Substitutions in a minibinder against 14 kDa phosphohistidine phosphatase

Target, 14 kDa phosphohistidine phosphatase: MAEADLAQIPDVDIDPDGVFKYVLIRVHSARDSNPDGQDCPSKEIVRGYKWAEYHADIYDKVSEEIQKKGFDCECLGGGRISHQSQEKKIHVYGYSMGFGRAQHSVSTEKIKAHYPNYEVTWADDGY

Starting minibinder, 81 residues: GPLSAERLVKLIRNLLRYFARRIPERRRRLRRRVLRMLRRAAARGATVDSVVVALARILGLPEATIRRLVEAARRDDPPPQ

This is the structural model for those sequences.
């Protein structure tokens, strides 16, 4: 039931080309909808946009939208995405000073599912 | 040149997030002191230099070390290339 509700939130939304900041977000049902201490169903989503100066700019906007739909979320860290749409390559790296480094392997698996014909790589090196 | 008020607030919020994560629970008095100073700095429109000096004093670290940290927080990401 809660997993079907989570399906209304896209797993990946990133700008179509360029180098930009991204955040990894855990989304789950609101606390008041989880009555008995069972683990609330959740998923991770990827959001990255060139307009963002700070990782918090992304998280603040996206979390507000998610909360309006009746879900809770938390930022699991951030980094940067290099999206080379002509070469069909995406590279996930870096970190957020404020939120910390996202687990880029998780972000990459989400991105691979959304871009199945792309070469998607990640690294923990760099900022 | 001086940061705009909006950019200063974003910088300070990023520093708040950083120190909230990095200062461990067992040093919670230090963490509260750092976070309180940063919140006051945002409210009063403090300069970046005054924030660097205050952080260096509270944390007992050289100003050069703090300045590098603040520059990283200002960019919130590695430099391109």
């Amino acid at each position: 039931m809660a997993e079907a509700d989570l399906a209304q939130i896209p797993d990946v939304d990133i700008d179509p080309d360029g180098v930009f900041k991204y955040v990894l977000i855990r989304v789950h049902s609101a606390r008041d909808s989880n009555p008995d201490g069972q683990d609330c169903p959740s998923k991770e989503i990827v959001r990255g946009y060139k307009w963002a100066e700070y990782h918090a700019d992304i998280y603040d906007k996206v979390s507000e939208e998610i909360q309006k739909k009746g879900f809770d979320c938390e930022c699991l860290g951030g980094g940067r995405i290099s999206h080379q749409s002509q070469e069909k390559k995406i590279h996930v790296y870096g970190y957020s000073m404020g939120f910390g480094r996202a687990q880029h392997s998780v972000s990459t698996e989400k991105i691979k599912a959304h871009y199945p014909n792309y070469e998607v790589t990640w690294a923990d090196d760099g900022y | 040149g001086p940061l705009s008020a909006e950019r200063l607030v974003k910088l300070i919020r990023n520093l708040l997030r950083y120190f909230a994560r990095r200062i461990p629970e067992r040093r919670r008095r230090l963490r509260r002191r750092v976070l309180r100073m940063l919140r006051r700095a945002a409210a009063r429109g403090a300069t970046v230099d005054s924030v660097v000096v205050a952080l260096a004093r509270i944390l007992g670290l050289p100003e050069a070390t703090i300045r590098r940290l603040v520059e990283a927080a200002r960019r919130d990401d590695p430099p391109p290339q």

The site combined a target loop carrying Met97, Gly98 and Phe99, an acidic and aromatic stretch running from Glu53 into a helix, and the basic pair Lys21 and Arg80. The binder met it with helix 1, helix 4 and the tail that follows. All structures and binding effects here were computed, not measured. Each round modified the running best, initially the starting design.

Round 1 tried R17F/R75D. On this prediction, the pair would make binding far weaker. Binder Arg17, in helix 1, had rested on target Gly98 and Phe99, while Arg75, in helix 4, only grazed target Lys21 and Glu53. No reliable bound arrangement emerged, so neither substitution could be singled out.

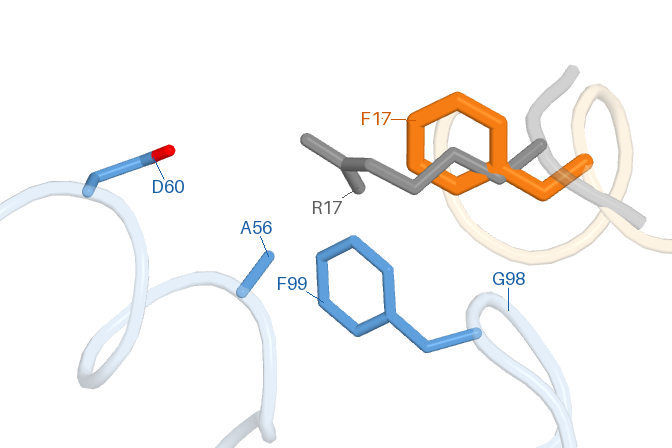
R17F near target Ala56, Asp60, Gly98 and Phe99, with the old side chain gray, the new one orange and target residues blue. Dashes in these pictures mark polar contacts in a single prediction; only those that persist from model to model count as bonds in the text.

In round 2, the binder bearing R74Y/D77I was predicted to engage the target far less tightly than the running best, and its placement was uncertain. Binder Arg74 had hydrogen-bonded to target Tyr54 through its backbone, and tail residue Asp77 had formed salt bridges with target Lys21 and Arg80. Isoleucine cannot pair with those charges, a plausible cost.

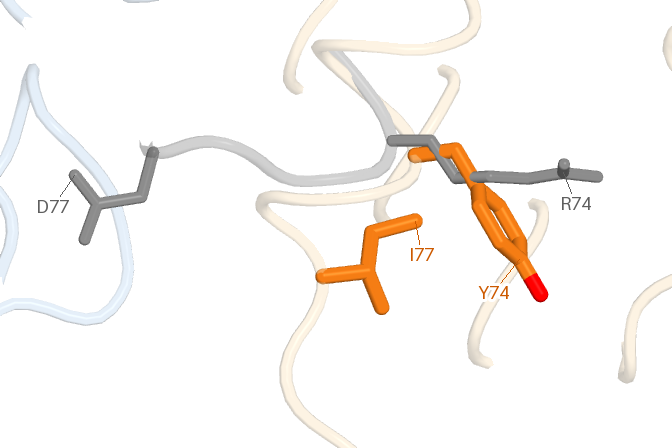
R74Y/D77I, with the old binder overlaid on the new pose.

Round 3 tested R17Q/Y18M. Computationally, this binder bound very unfavorably compared with the running best. Both positions faced the target loop, binder Arg17 against Gly98 and Phe99 and binder Tyr18 against Met97. Changing both may have loosened that hold, though the model was too uncertain to show how.

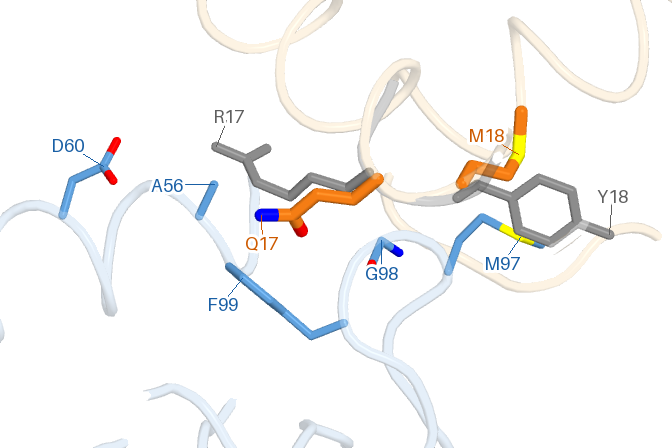
R17Q/Y18M near target Ala56, Asp60, Met97, Gly98 and Phe99.

Round 4 made R7E alone, which was predicted to weaken binding greatly. Binder Arg7, early in helix 1, had formed a salt bridge with target Glu53. Glutamate would remove that attraction, which this version of the interface may have depended on, but there was no dependable complex to inspect.

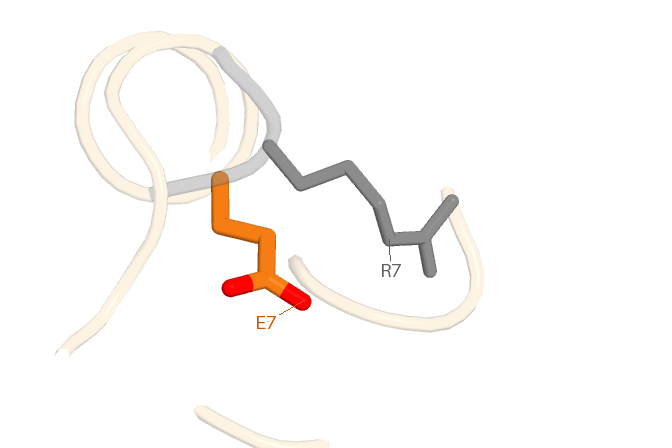
R7E, with the old binder superimposed on the new pose.

In round 5, the binder bearing R17S/A72D was expected to hold the target far less tightly, and it could not be placed with confidence. Serine offered less surface than binder Arg17 to target Gly98 and Phe99. Aspartate put a charge where binder Ala72 had touched the target's nonpolar Met97. Either could have hurt.

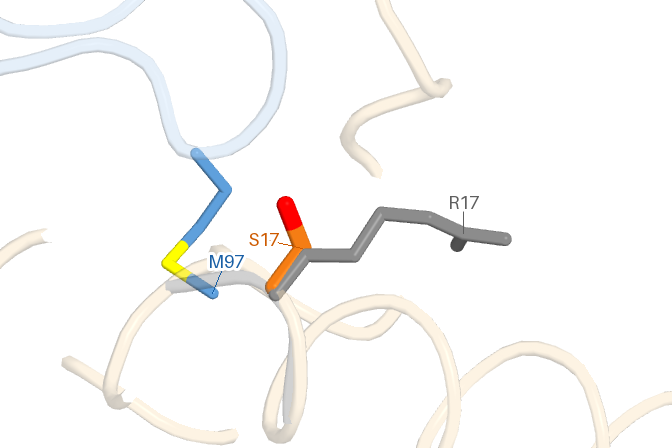
R17S with target Met97, the old binder laid over the new pose.

Round 6 introduced A72E/D76I, and computed binding compared very unfavorably with the running best. Binder Ala72 had lain against target Met97, while tail residue Asp76 had hydrogen-bonded to target His55 and the Met97 backbone. The new geometry was unresolved, but an isoleucine side chain cannot hydrogen-bond, and glutamate probably suited the methionine poorly.

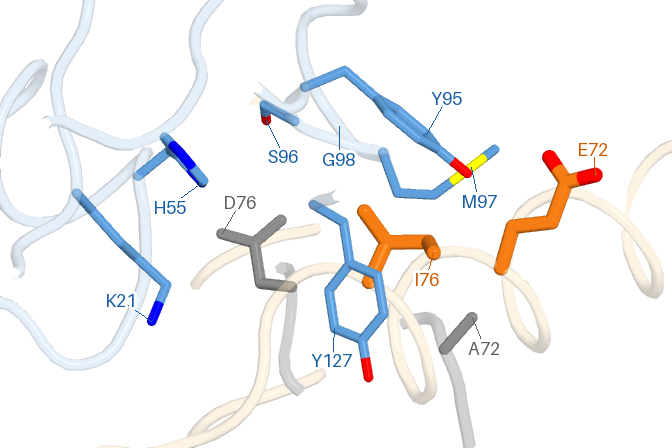
A72E/D76I among target Lys21, His55, Tyr95, Met97 and Tyr127.

Round 7 tried K10L. On this prediction, it would make binding far weaker. Binder Lys10, in helix 1, had lain along target Tyr54 and formed a salt bridge with target Asp57. Leucine retained hydrocarbon bulk yet gave no trustworthy pose, suggesting that the charged tip mattered.

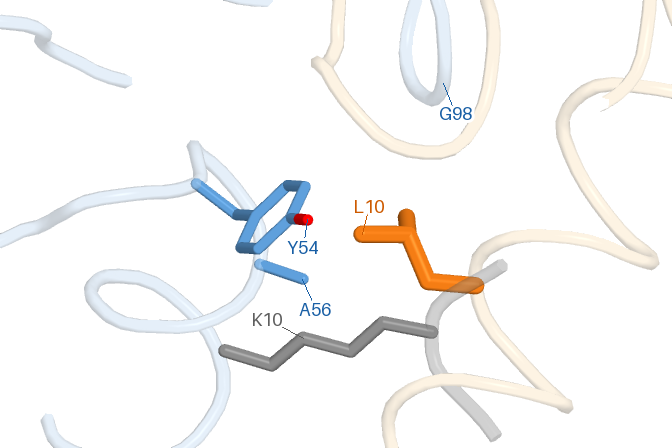
K10L with target Tyr54, Ala56 and Gly98, the old binder overlaid on the new pose.

In round 8, the binder bearing R7Y/P79S was modelled as engaging far less tightly, with no settled position on the target. Tyrosine could not reproduce the salt bridge from binder Arg7 to target Glu53, and serine lacked the ring that binder Pro79 had set against target Tyr127. Their effects could not be separated.

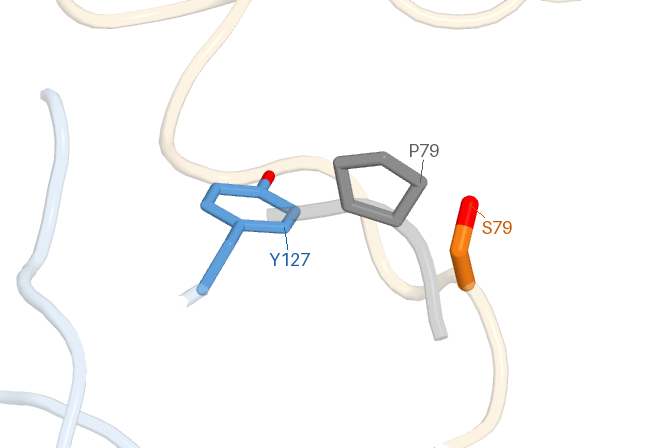
P79S beside target Tyr127.

Round 9 tested R17Y/P78Y. Computationally, this binder bound favorably compared with the running best, and replaced it. Binder Tyr17 kept arginine's contacts with target Gly98 and Phe99, and added packing on target Ala56 and a hydrogen bond to target Asp60. Nearby, binder Arg13 gained contact with target Ala56 and a salt bridge to target Asp57. Binder Tyr78 merely brushed target Tyr95, giving up proline's contact with target Tyr127 and its backbone hydrogen bond to target Arg80. The contacts pointed toward helix 1 as the source of the gain, but neither substitution was tested alone.

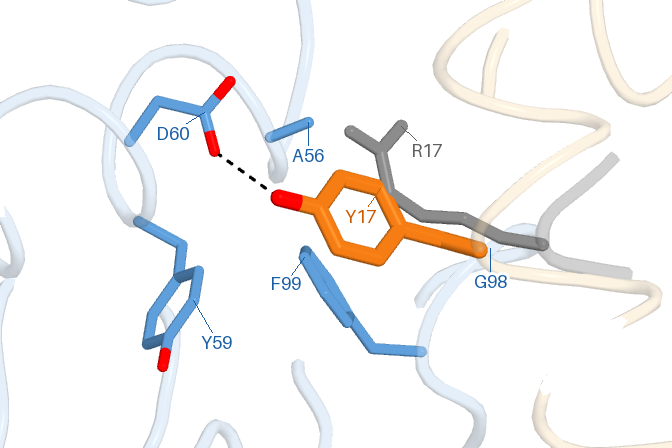
R17Y among target Ala56, Tyr59, Asp60, Gly98 and Phe99.

Round 10 added R7E/L11I. On this prediction, the pair would make binding stronger, and both were carried forward. Binder position 7 lost its salt bridge to target Glu53, position 11 its light touch on target Tyr54, and binder Asn14 its hold on target Tyr54 and Gly98. These losses did not explain the gain. R7E had fared badly in round 4, so its effect apparently depended on L11I or on the substitutions from round 9.

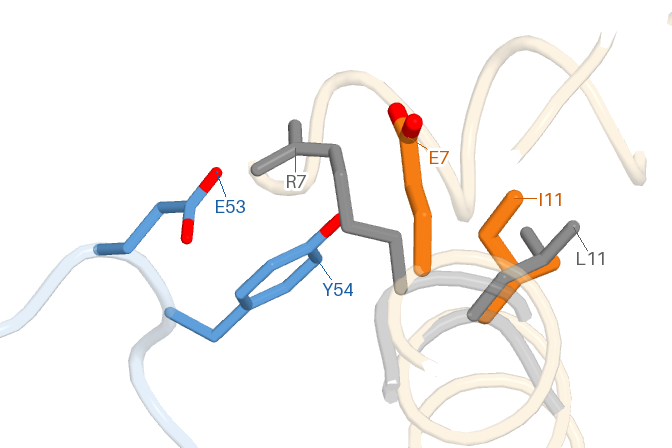
R7E/L11I near target Glu53 and Tyr54.

In round 11, the binder bearing I11V was predicted to engage the target more tightly, and became the running best. Isoleucine had made no steady contact, and the smaller valine only skimmed target Tyr54. Farther off, binder Asp77 regained a salt bridge to target Lys21 and binder Pro79 returned to target Tyr127, while binder Arg74 lost its backbone bond to target Tyr54. The benefit was probably indirect, perhaps a small change in how the binder sat.

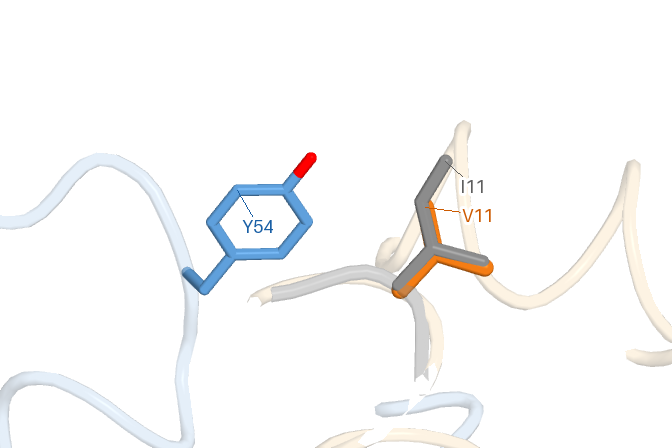
I11V beside target Tyr54.

Round 12 tested Y17T. Computationally, this binder bound very unfavorably compared with the running best. Threonine still touched target Gly98 and Phe99 but lost tyrosine's packing on target Ala56 and Tyr59 and its hydrogen bond to target Asp60. Binder Tyr18 also lost its backbone bond to target Gly98. This single change suggested that tyrosine's value lay in spanning the target's loop and helix.

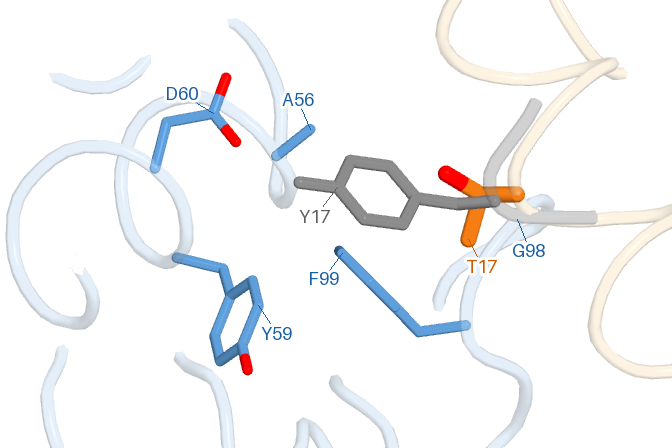
Y17T among target Ala56, Tyr59, Asp60, Gly98 and Phe99.

Round 13 made N14T/D77E, which was predicted to weaken binding greatly. Binder Asn14 had made only glancing contact with target Tyr54, Ala56 and Gly98, whereas binder Asp77 had paired with target Lys21 and Arg80. Glutamate's extra length or threonine's poorer fit to a helix could have contributed, but no credible complex was available to tell.

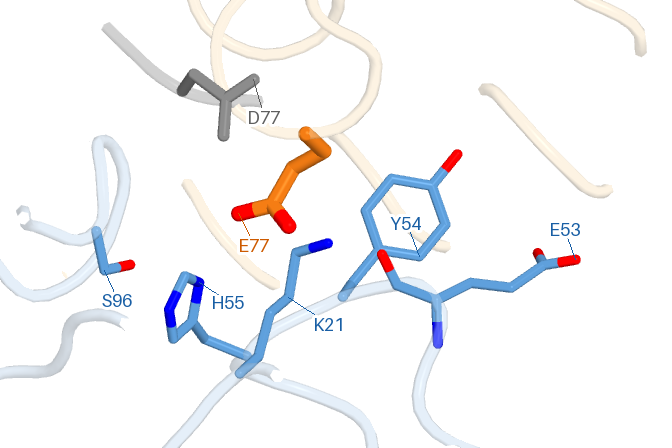
D77E with target Lys21, Glu53, Tyr54, His55 and Ser96, the old binder overlaid on the new pose.

In round 14, the binder bearing D77E/Y78L was expected to engage far less tightly than the running best. Binder Glu77 kept the charge but lost the salt bridges to target Lys21 and Arg80. Binder Leu78 lay on target Tyr95, where tyrosine had used target Tyr127, and binder Pro79 left both rings. Hydrogen bonds gained elsewhere apparently did not repay the disturbed tail.

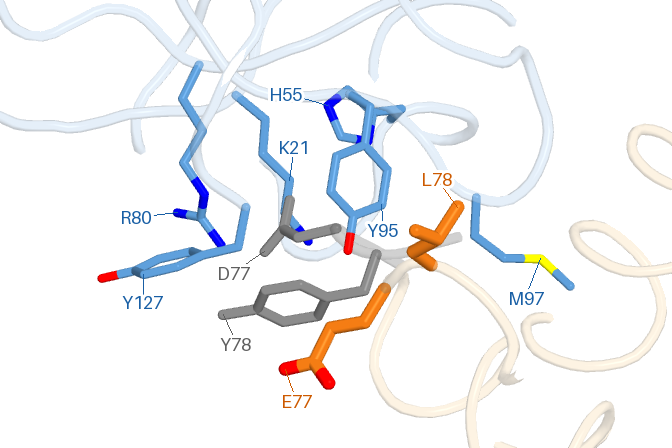
D77E/Y78L among target Lys21, His55, Arg80, Tyr95, Met97 and Tyr127.

Round 15 introduced R27L/D77E, and computed binding compared unfavorably with the running best. Binder position 27, in a loop, had no lasting target contact with either side chain. Binder Glu77 again lost the bridges to target Lys21 and Arg80, only grazing target Met97. This suggested that aspartate's shorter reach suited the basic pair, although an effect of R27L could not be excluded.

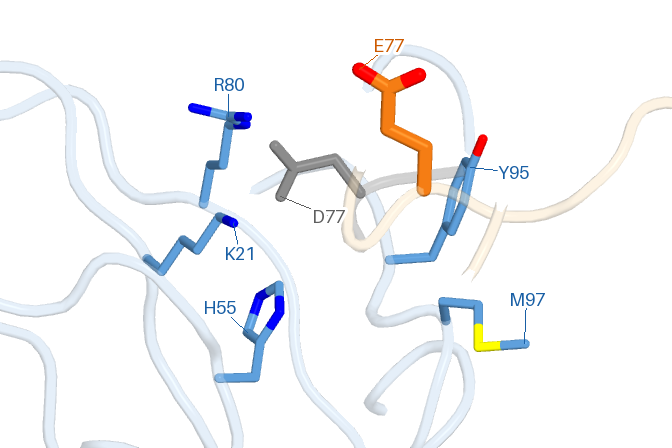
D77E near target Lys21, His55, Arg80, Tyr95 and Met97.

Round 16 tried R13A/Y78F. On this prediction, the pair would make binding far weaker. Binder Arg13 had formed salt bridges with target Asp57 and Asp60, which alanine cannot do. Phenylalanine preserved the ring that binder Tyr78 had laid on target Tyr127. The lost arginine seemed the likelier cause, though the substitutions came together and the pose was uncertain.

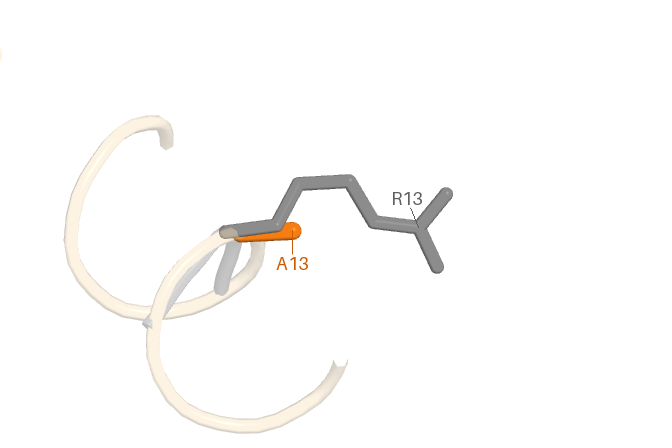
R13A, with the old binder superimposed on the new pose.

In round 17, the binder bearing Y18R was predicted to engage far less tightly, and had no reliable placement. Binder Tyr18 had covered target Met97 and shared a backbone hydrogen bond with target Gly98. Aromatic rings pack well against methionine, and a flexible, charged arginine was probably a poor replacement.

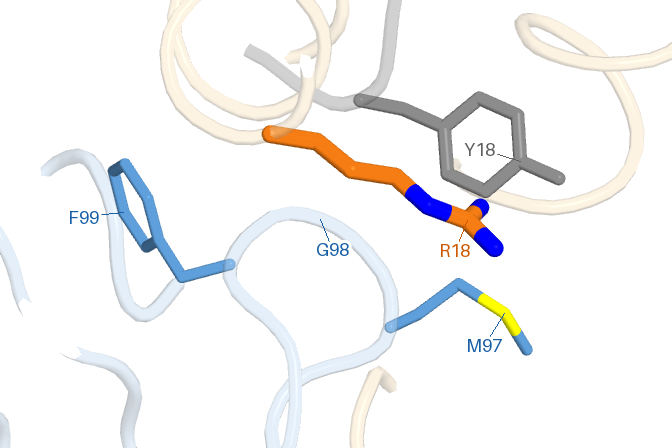
Y18R near target Met97, Gly98 and Phe99.

Round 18 tested N14L/Y18Q. Computationally, this binder bound very unfavorably compared with the running best. Leucine replaced the lightly engaged binder Asn14, and glutamine removed binder Tyr18's ring from target Met97. The result fitted a preference for an aromatic at position 18, but the paired change and doubtful geometry left the cause open.

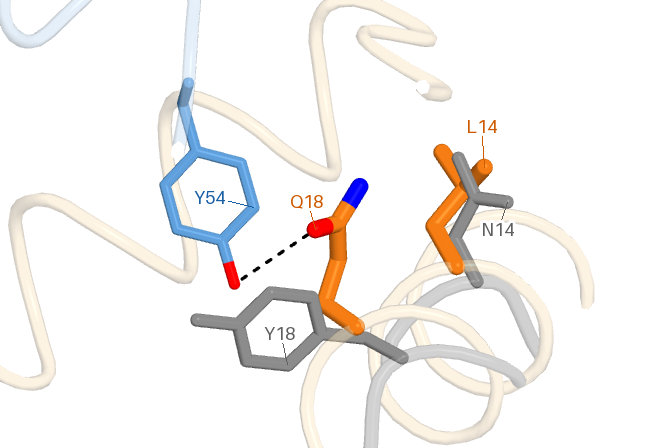
N14L/Y18Q with target Tyr54, the old binder laid over the new pose.

Round 19 made R21L/D76N, which was predicted to weaken binding greatly and gave no well-defined complex. Binder Arg21 had hydrogen-bonded to the backbone of target Met97 and Gly98, which a leucine side chain cannot do. Binder Asp76 had bonded to target His55 and formed a salt bridge with target Lys21, and asparagine removed that charge. Either loss might have sufficed.

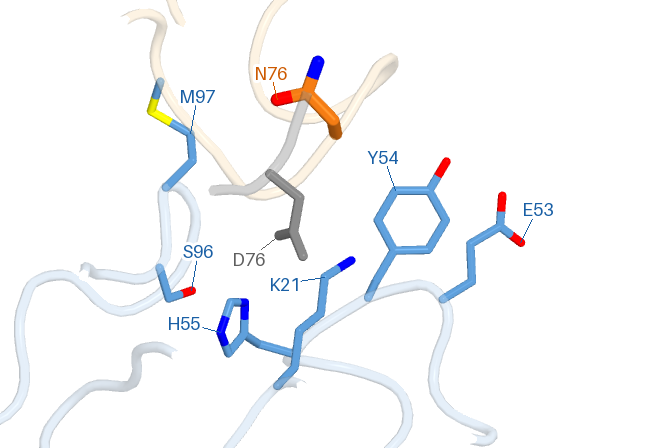
D76N among target Lys21, Glu53, Tyr54, His55, Ser96 and Met97.

The best design overall was that of round 11, carrying R7E/L11V/R17Y/P78Y relative to the start. It ranked far above the starting design in predicted binding, and its interface was modelled with confidence.

Final sequence: GPLSAEELVKVIRNLLYYFARRIPERRRRLRRRVLRMLRRAAARGATVDSVVVALARILGLPEATIRRLVEAARRDDYPPQ

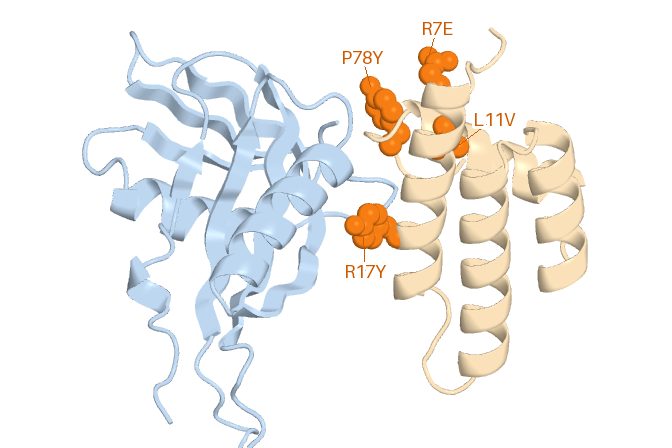
The whole final complex, with the target pale blue, the binder pale orange and side chains that differ from the start as orange spheres.

On binder helix 1, the predictions favored positive side chains at positions 10 and 13, facing the target helix that carries Asp57 and Asp60. They favored tyrosine at 17, with its ring spanning that helix and the target's Gly98 and Phe99, and a hydrogen bond reaching Asp60. Around target Met97, the preferred designs kept an aromatic at binder position 18, arginine at 21 to bond to the loop backbone, and small nonpolar residues at 72 and 73, though 73 was never varied. At the edge of the interface, valine outranked isoleucine at binder position 11, and the effect of charge at 7 depended on context.

In the binder's tail, the predictions favored aspartates at 76 and 77, near target His55, Lys21 and Arg80, followed by tyrosine and proline against the target's Tyr95 and Tyr127 patch. This evidence came from paired substitutions, as did that for positions 13, 21 and 72, so it was less certain. The changes to avoid, on these predictions, were removing the positive charges at binder positions 10, 13 and 21, shrinking 17, losing the ring at 18, putting an acid at 72, neutralizing either tail aspartate, and lengthening Asp77 to glutamate.